Designing a minibinder against an Actinomycetes SCP2 domain-containing protein

An arginine stood out on a strand of this target, an SCP2 domain-containing protein from Actinomycetes, offering a long stem to pack against and a charged tip for salt bridges.

Target sequence: MTDDFAPREASVTPGDQLVANRARHAIATFKADNPAEFLELVREFDGRAANIAVFGTGRMNVRVTHDDVTIDPGLGDGENASGAIYMETAQAIMQGQITPLQAYFRGDIIVRAPSEDLHRAYGFFVKFAELALTSGAMREHFDNFRADFT

Starting 79-residue minibinder: SELEEKVEKLSEEKKEKYKKILKKARKLTGGEYSSKEVILPDEKIIEMLKELGIPPKLFFRKVQKEVQKKVMKKGEEEQ

This is the structural model for those sequences.
């Protein structure tokens, strides 16, 4: 019997590059505008290595160290959590129709991690969505991003 | 629920396929996985749900709410 759910090897796609570049811009903007808050963020999530998908669009991996966030296109190795979201939900968050926390409680943000880490993992993904999707600079950048995919 | 109504309208063959998809998704929410095994299998699950006419968003709402219940229940037991 074949495994109908067997994953395929994933290489980096143009969509992967696009979501990673957009996230890089959002985080860099936040860091530049809020350096003290950025340091608090990375200290809180130091050691997080996460895969993040925008279903139907692209995937990226995010690594947090004591002083920075690294975002690369495609899935990473050794990640300790995964998160996913539909573009429709991301758009609703950017437009202020729902908050990232509300989207999470609705079941519209998929979060997966070992059960002992699950609470902290979903905190990370909710915060990342907030930073990536709701900043003023990122809202302007996301409108350009959405146009590229529509 | 809207999800349950859509599942009940499926042929018996498609209902069996849906049950296999649900079993796999529940296994993934249990945290027994490599990081790549979460996202890539979910993308495949989405393709299979679309073939069945099941909206993937409704399906994952059900599964992800099960995850939330586990988080809340574990927090209560630790107090």
């Amino acid at each position: 019997m074949t495994d109908d759910f067997a994953p395929r090897e994933a290489s980096v796609t143009p969509g992967d590059q696009l979501v990673a570049n957009r996230a890089r811009h959002a985080i860099a903007t936040f860091k530049a505008d809020n350096p003290a808050e950025f340091l608090e963020l990375v200290r809180e999530f130091d050691g997080r290595a996460a895969n993040i998908a925008v279903f139907g669009t692209g995937r990226m991996n995010v690594r947090v160290t004591h002083d920075d966030v690294t975002i690369d296109p495609g899935l990473g190795d050794g990640e300790n959590a995964s998160g996913a979201i539909y573009m429709e939900t991301a758009q609703a968050i950017m437009q202020g129709q729902i908050t990232p926390l509300q989207a999470y409680f609705r079941g519209d943000i998929i979060v997966r991690a070992p059960s002992e880490d699950l609470h902290r993992a979903y905190g990370f993904f909710v915060k990342f969505a907030e930073l990536a999707l709701t900043s003023g600079a990122m809202r302007e950048h996301f409108d350009n991003f959405r146009a590229d995919f529509t | 629920s809207e999800l349950e109504e859509k599942v009940e309208k499926l042929s018996e063959e498609k209902k069996e396929k849906y049950k296999k998809i649900l079993k796999k998704a529940r296994k993934l929410t249990g945290g027994e996985y490599s990081s790549k095994e979460v996202i890539l299998p979910d993308e495949k699950i989405i393709e299979m749900l679309k073939e069945l006419g099941i909206p993937p968003k409704l399906f994952f709402r059900k599964v992800q709410k099960e995850v939330q219940k586990k988080v809340m229940k574990k927090g209560e037991e630790e107090q």

All structures and binding effects here were computed, not measured. Initially, binder helices 2 and 3 met that arginine, R112, while helix 4 ran past target Y104, I110 and L118. Each mutant carried binder replacements and was compared with the parent sequence, the best design so far.

L28K, K36E and Q64L were predicted to destabilize the complex greatly. No reliable pose emerged, but the new charges may have repelled target R112 and D77, and leucine could not reproduce glutamine's hydrogen bond to the target V111 backbone.

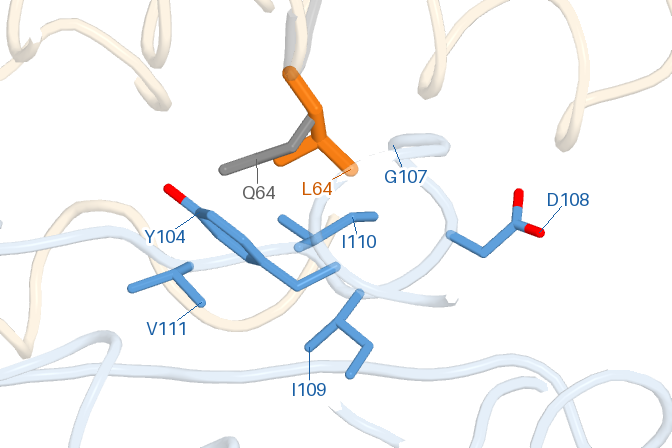
Q64L, with the old side chain gray, the new one orange, and target residues including G107, I110 and V111 blue. In every panel, a dashed line is a polar contact in that particular model; the text counts only contacts that most of the models share.

The predicted effect of L28I, S35D and D42I was negative. Binder S35 had hydrogen-bonded to target N51 and the E79 backbone, and binder D42 had paired with target R112. Disturbing either could explain the result, though the mutant's placement was uncertain.

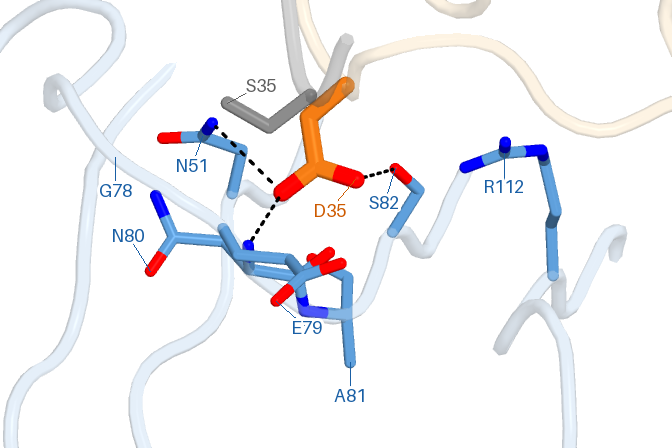
S35D beside target N51, E79 and S82.

A25W, T29E and P56W were expected to reduce affinity. The original residues only grazed target R112 or Y86. Larger ones perhaps lacked room, but there was no dependable structure to check.

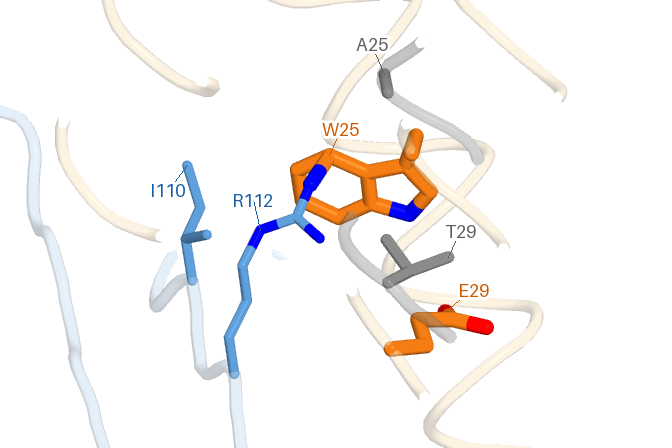
T29E and A25W near target I110 and R112.

With L40E, K57I and E78N, predicted binding hardly changed, and the parent sequence stayed. Position 40 traded packing against target P7 and L75 for a salt bridge to R59, while position 57 lost its bridge to target E88, possibly cancelling the gain. Position 78 made no lasting contact.

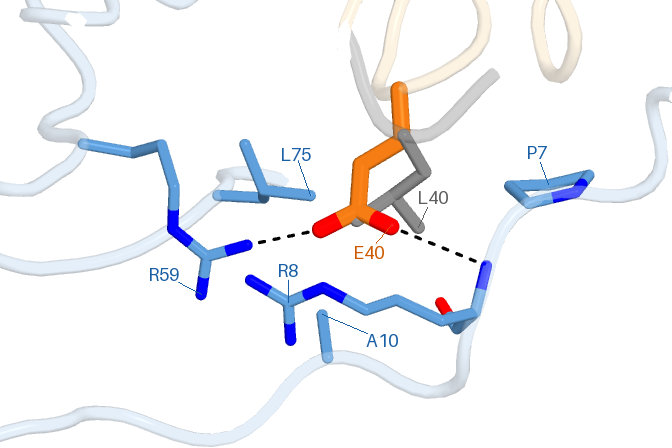
L40E with target P7, R59 and L75.

I39V, E43F and F60W were computed to be unfavorable. Binder I39 had nestled among target N51, I52, A53 and L75, binder E43 had paired with target R59, and binder F60 had rested on target I110. The new pose was unresolved, leaving poorer packing and the missing charge as plausible causes.

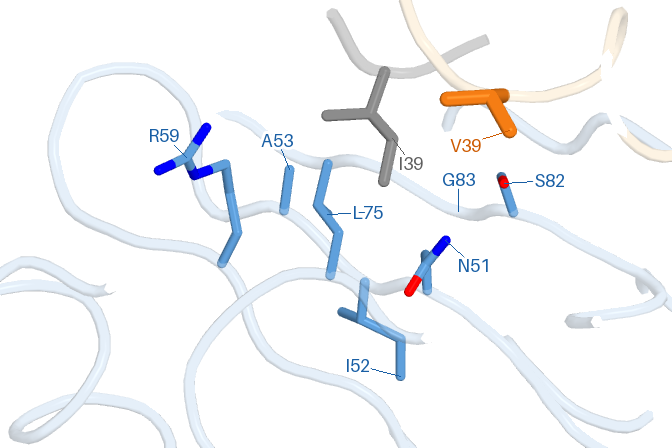
I39V among target N51, A53, L75 and S82.

I21W, S35R and R61D were predicted to diminish binding sharply. No trustworthy pose resulted. Aspartate at 61 would face target D108, formerly a salt-bridge partner, and arginine may have been too long for serine's place beside target N51.

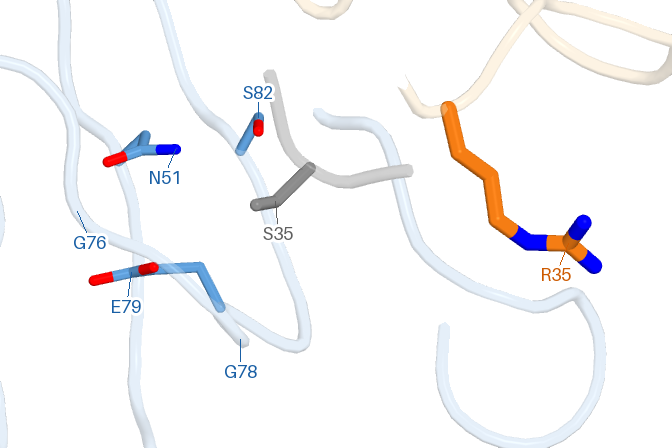
S35R near target N51, E79 and S82.

T29S, I45E and M48K were predicted to stabilize the complex, and all entered the parent sequence. Where threonine had only brushed target R112, serine hydrogen-bonded to the target V111 backbone. Positions 45 and 48 left target F5, and the new glutamate took over binder D42's salt bridge to target R112. Binder L28, G30 and G31 also gained backbone hydrogen bonds with target A113 or S115. These polar links probably helped, though no single replacement could be credited.

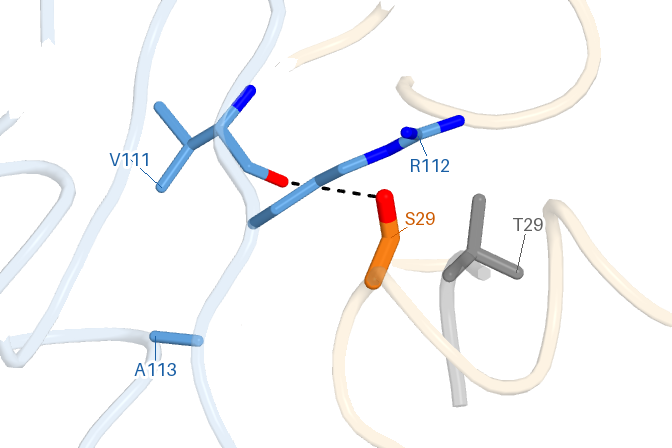
T29S beside target V111, R112 and A113.

For L28H, E32G and Q64R, the predicted effect was strongly negative. Binder E32 had hydrogen-bonded to target S115, and binder Q64 to target V111 and Y122. The mutant could not be placed reliably, but glycine has no side chain to bond with, and arginine may have fitted glutamine's niche poorly.

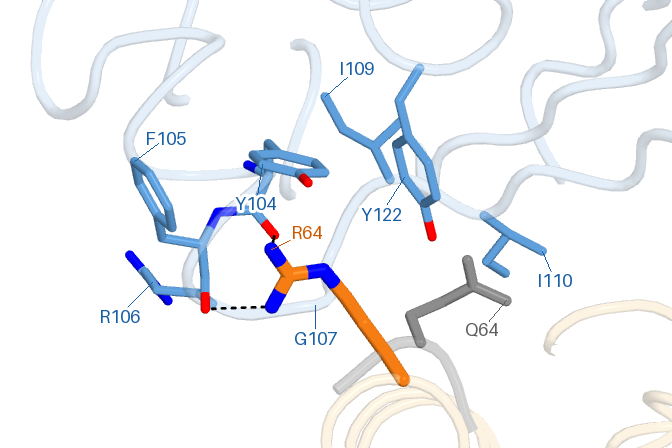
Q64R among target G107, I110 and Y122.

K24V, F60Y and R61I were expected to reduce affinity. Tyrosine kept the packing against target I110, but valine lost target F5 and isoleucine gave up the salt bridge to target D108. Binder S29's hydrogen bond also disappeared, so several losses may have added up.

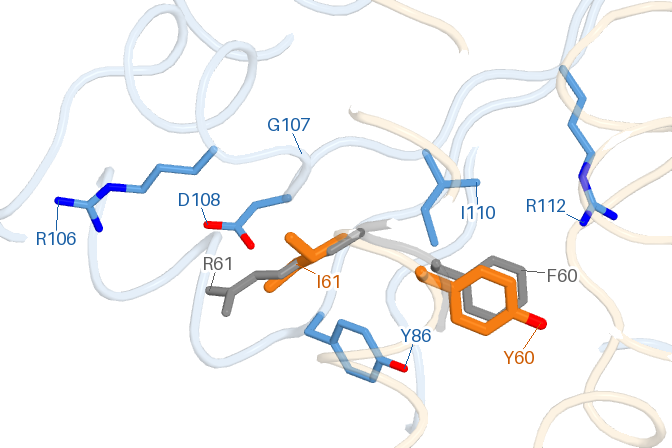
F60Y and R61I with target G107, D108 and I110.

V38I, E45I and Q68Y were computed to be highly unfavorable. Position 38 slipped off target A81 and S82, position 45 exchanged its bridge to target R112 for packing against F5, and position 68 lost its hydrogen bond to the target Y104 backbone. Bonds to target V111 and A113 vanished too, and the added packing apparently could not compensate.

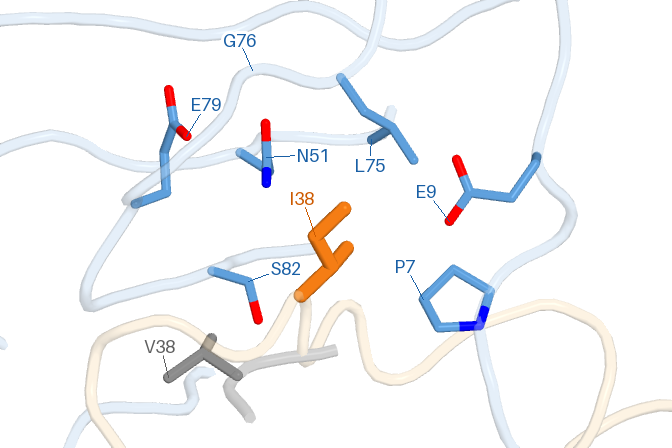
V38I near target N51, G76 and S82.

L28M, L40V and F60K were predicted to destabilize the complex severely. In this parent sequence, binder L40 occupied the patch around target A53. Valine may have underfilled it, and lysine would bring charge against nonpolar target I110, although the new geometry remained uncertain.

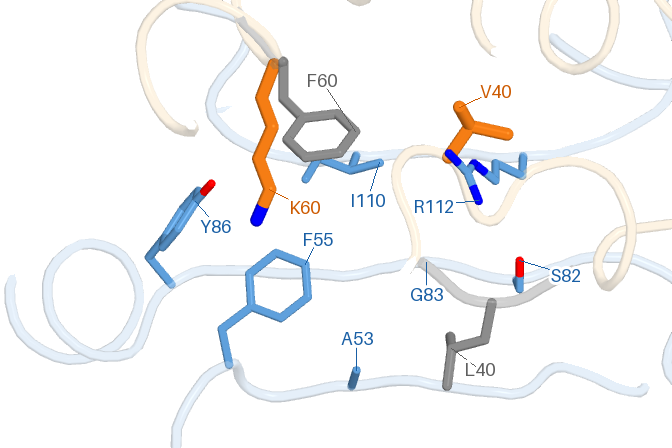
L40V and F60K with target A53, S82 and I110.

P41L, Q64L and K65E were expected to reduce affinity greatly. Proline had lain against target F55, A84 and R112, and lysine against target R106. With no credible pose to inspect, the loss of glutamine's hydrogen bonds was one reasonable suspect.

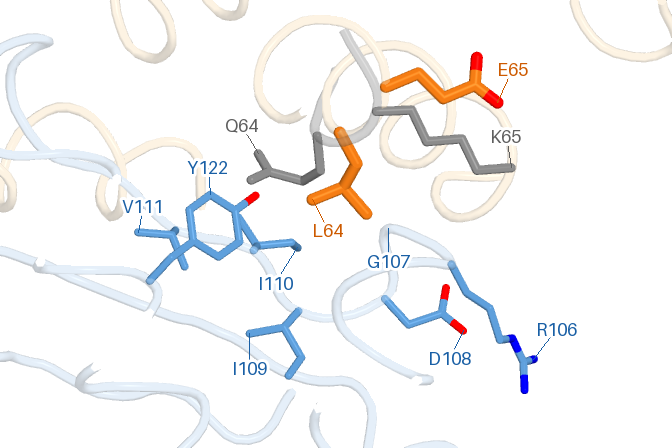
Q64L and K65E near target R106, V111 and Y122.

P41L, D42Q and G75L were predicted to boost binding, and this mutant became the parent sequence. Neither leucine held a steady contact, but glutamine reached target F55, which the aspartate had not. The binder shifted, so that its S35 engaged target N51, E79 and A81 while its L28 and S29 lost their bonds to the target backbone. Removing proline may have let helix 3 settle differently. Since P41L also appeared in the previous mutant, it seemed unlikely to explain that decline alone.

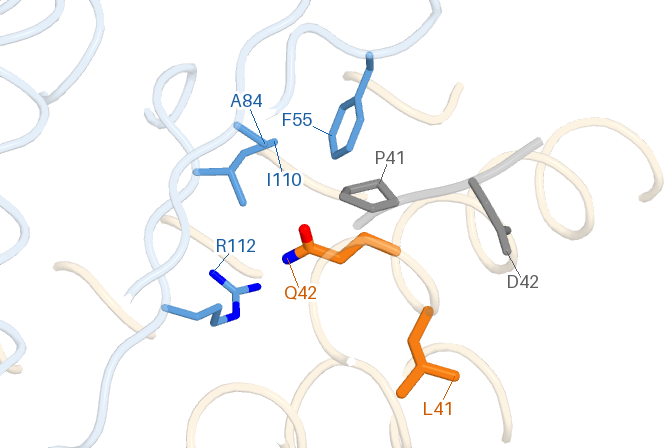
P41L and D42Q with target F55, A84 and R112.

The predicted effect of L28W, K36L and I39F was markedly negative. Tryptophan gained contact with target R112, but leucine gave up the salt bridge to target D77, and phenylalanine no longer reached target I52. Neighboring helix 3 contacts also faded, suggesting that the ring was an awkward fit.

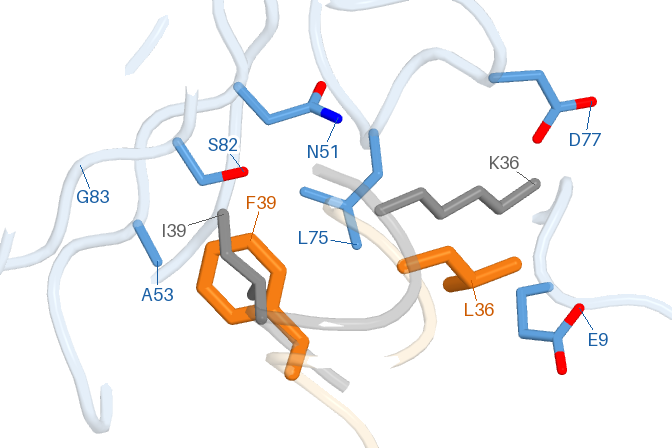
I39F and K36L with target N51, A53, L75 and D77.

I46Y, K65W and M72W were predicted to diminish binding. Tyrosine kept target F55 and added Y86, but the tryptophans lost their predecessors' contacts with target R106 and F105. Binder I39 also lost some packing, and these losses seemingly outweighed the gains.

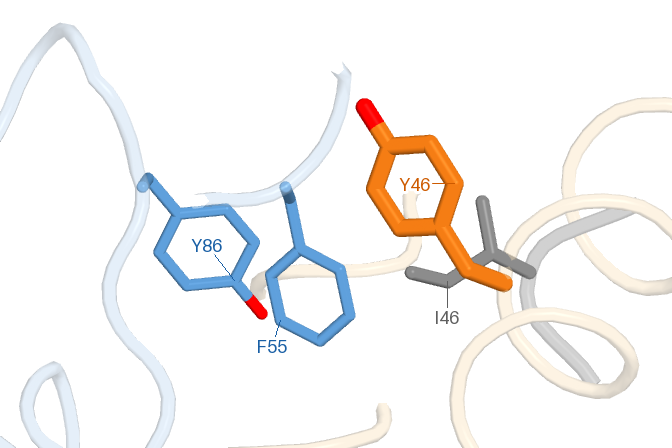
I46Y beside target F55 and Y86.

Q42V, Q64W and M72K were computed to be unfavorable. Valine still met target F55, whereas lysine left target F105. Tryptophan lay against target I110 and V111 without glutamine's hydrogen bonds to V111, R112 and Y122, suggesting that bulk was a poor substitute for them.

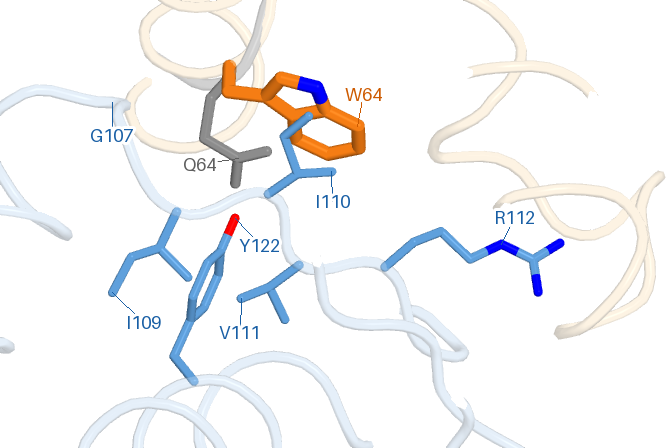
Q64W among target I110, V111, R112 and Y122.

L40R, Q68M and K74H left expected affinity about the same and were not kept. Arginine preserved the packing against target L75, while histidine lost target H119. Methionine dropped the hydrogen bond to target Y104 but added contact with F105, perhaps an even trade.

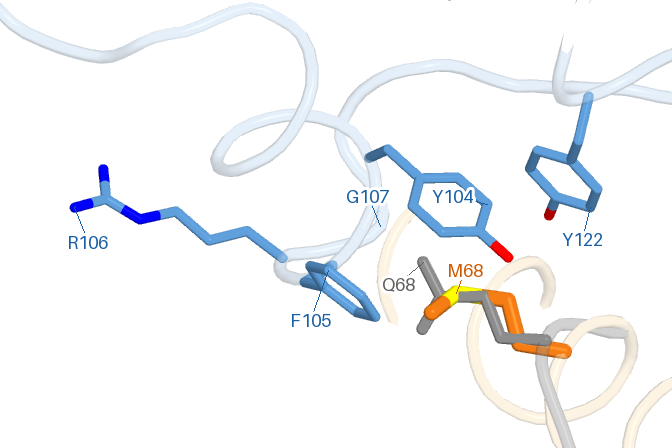
Q68M with target Y104, F105 and Y122.

The best design carried T29S, P41L, D42Q, I45E, M48K and G75L. It was predicted to bind far better than the start, with a confidently modelled interface.

Final sequence: SELEEKVEKLSEEKKEKYKKILKKARKLSGGEYSSKEVILLQEKEIEKLKELGIPPKLFFRKVQKEVQKKVMKKLEEEQ

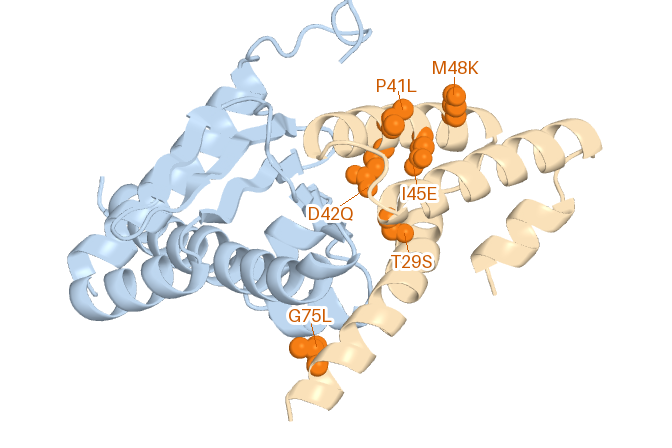
The final complex, with the target pale blue, the binder pale orange and side chains that differ from the start as orange spheres.

Overall, the predictions favored an interface carried by binder helices 3 and 4. On helix 3, that meant a small hydrogen-bonding serine at 35 beside target N51, isoleucine at 39 against target A53 and L75, and side chains at 42, 43 and 46 covering target F55. On helix 4, it meant phenylalanine at 60 on target I110, glutamine at 64 bonding to target V111, R112 and Y122, and valines at 67 and 71 against target L118. Binder K36, E43 and R61 supplied charges complementary to target D77, R59 and D108, while positions 40, 57 and 68 tolerated some change.

The predictions disfavored mutants that replaced binder S35, I39, F60 or Q64, removed or reversed those charges, or added tryptophan. Because replacements always came in groups, each of these preferences remained an inference.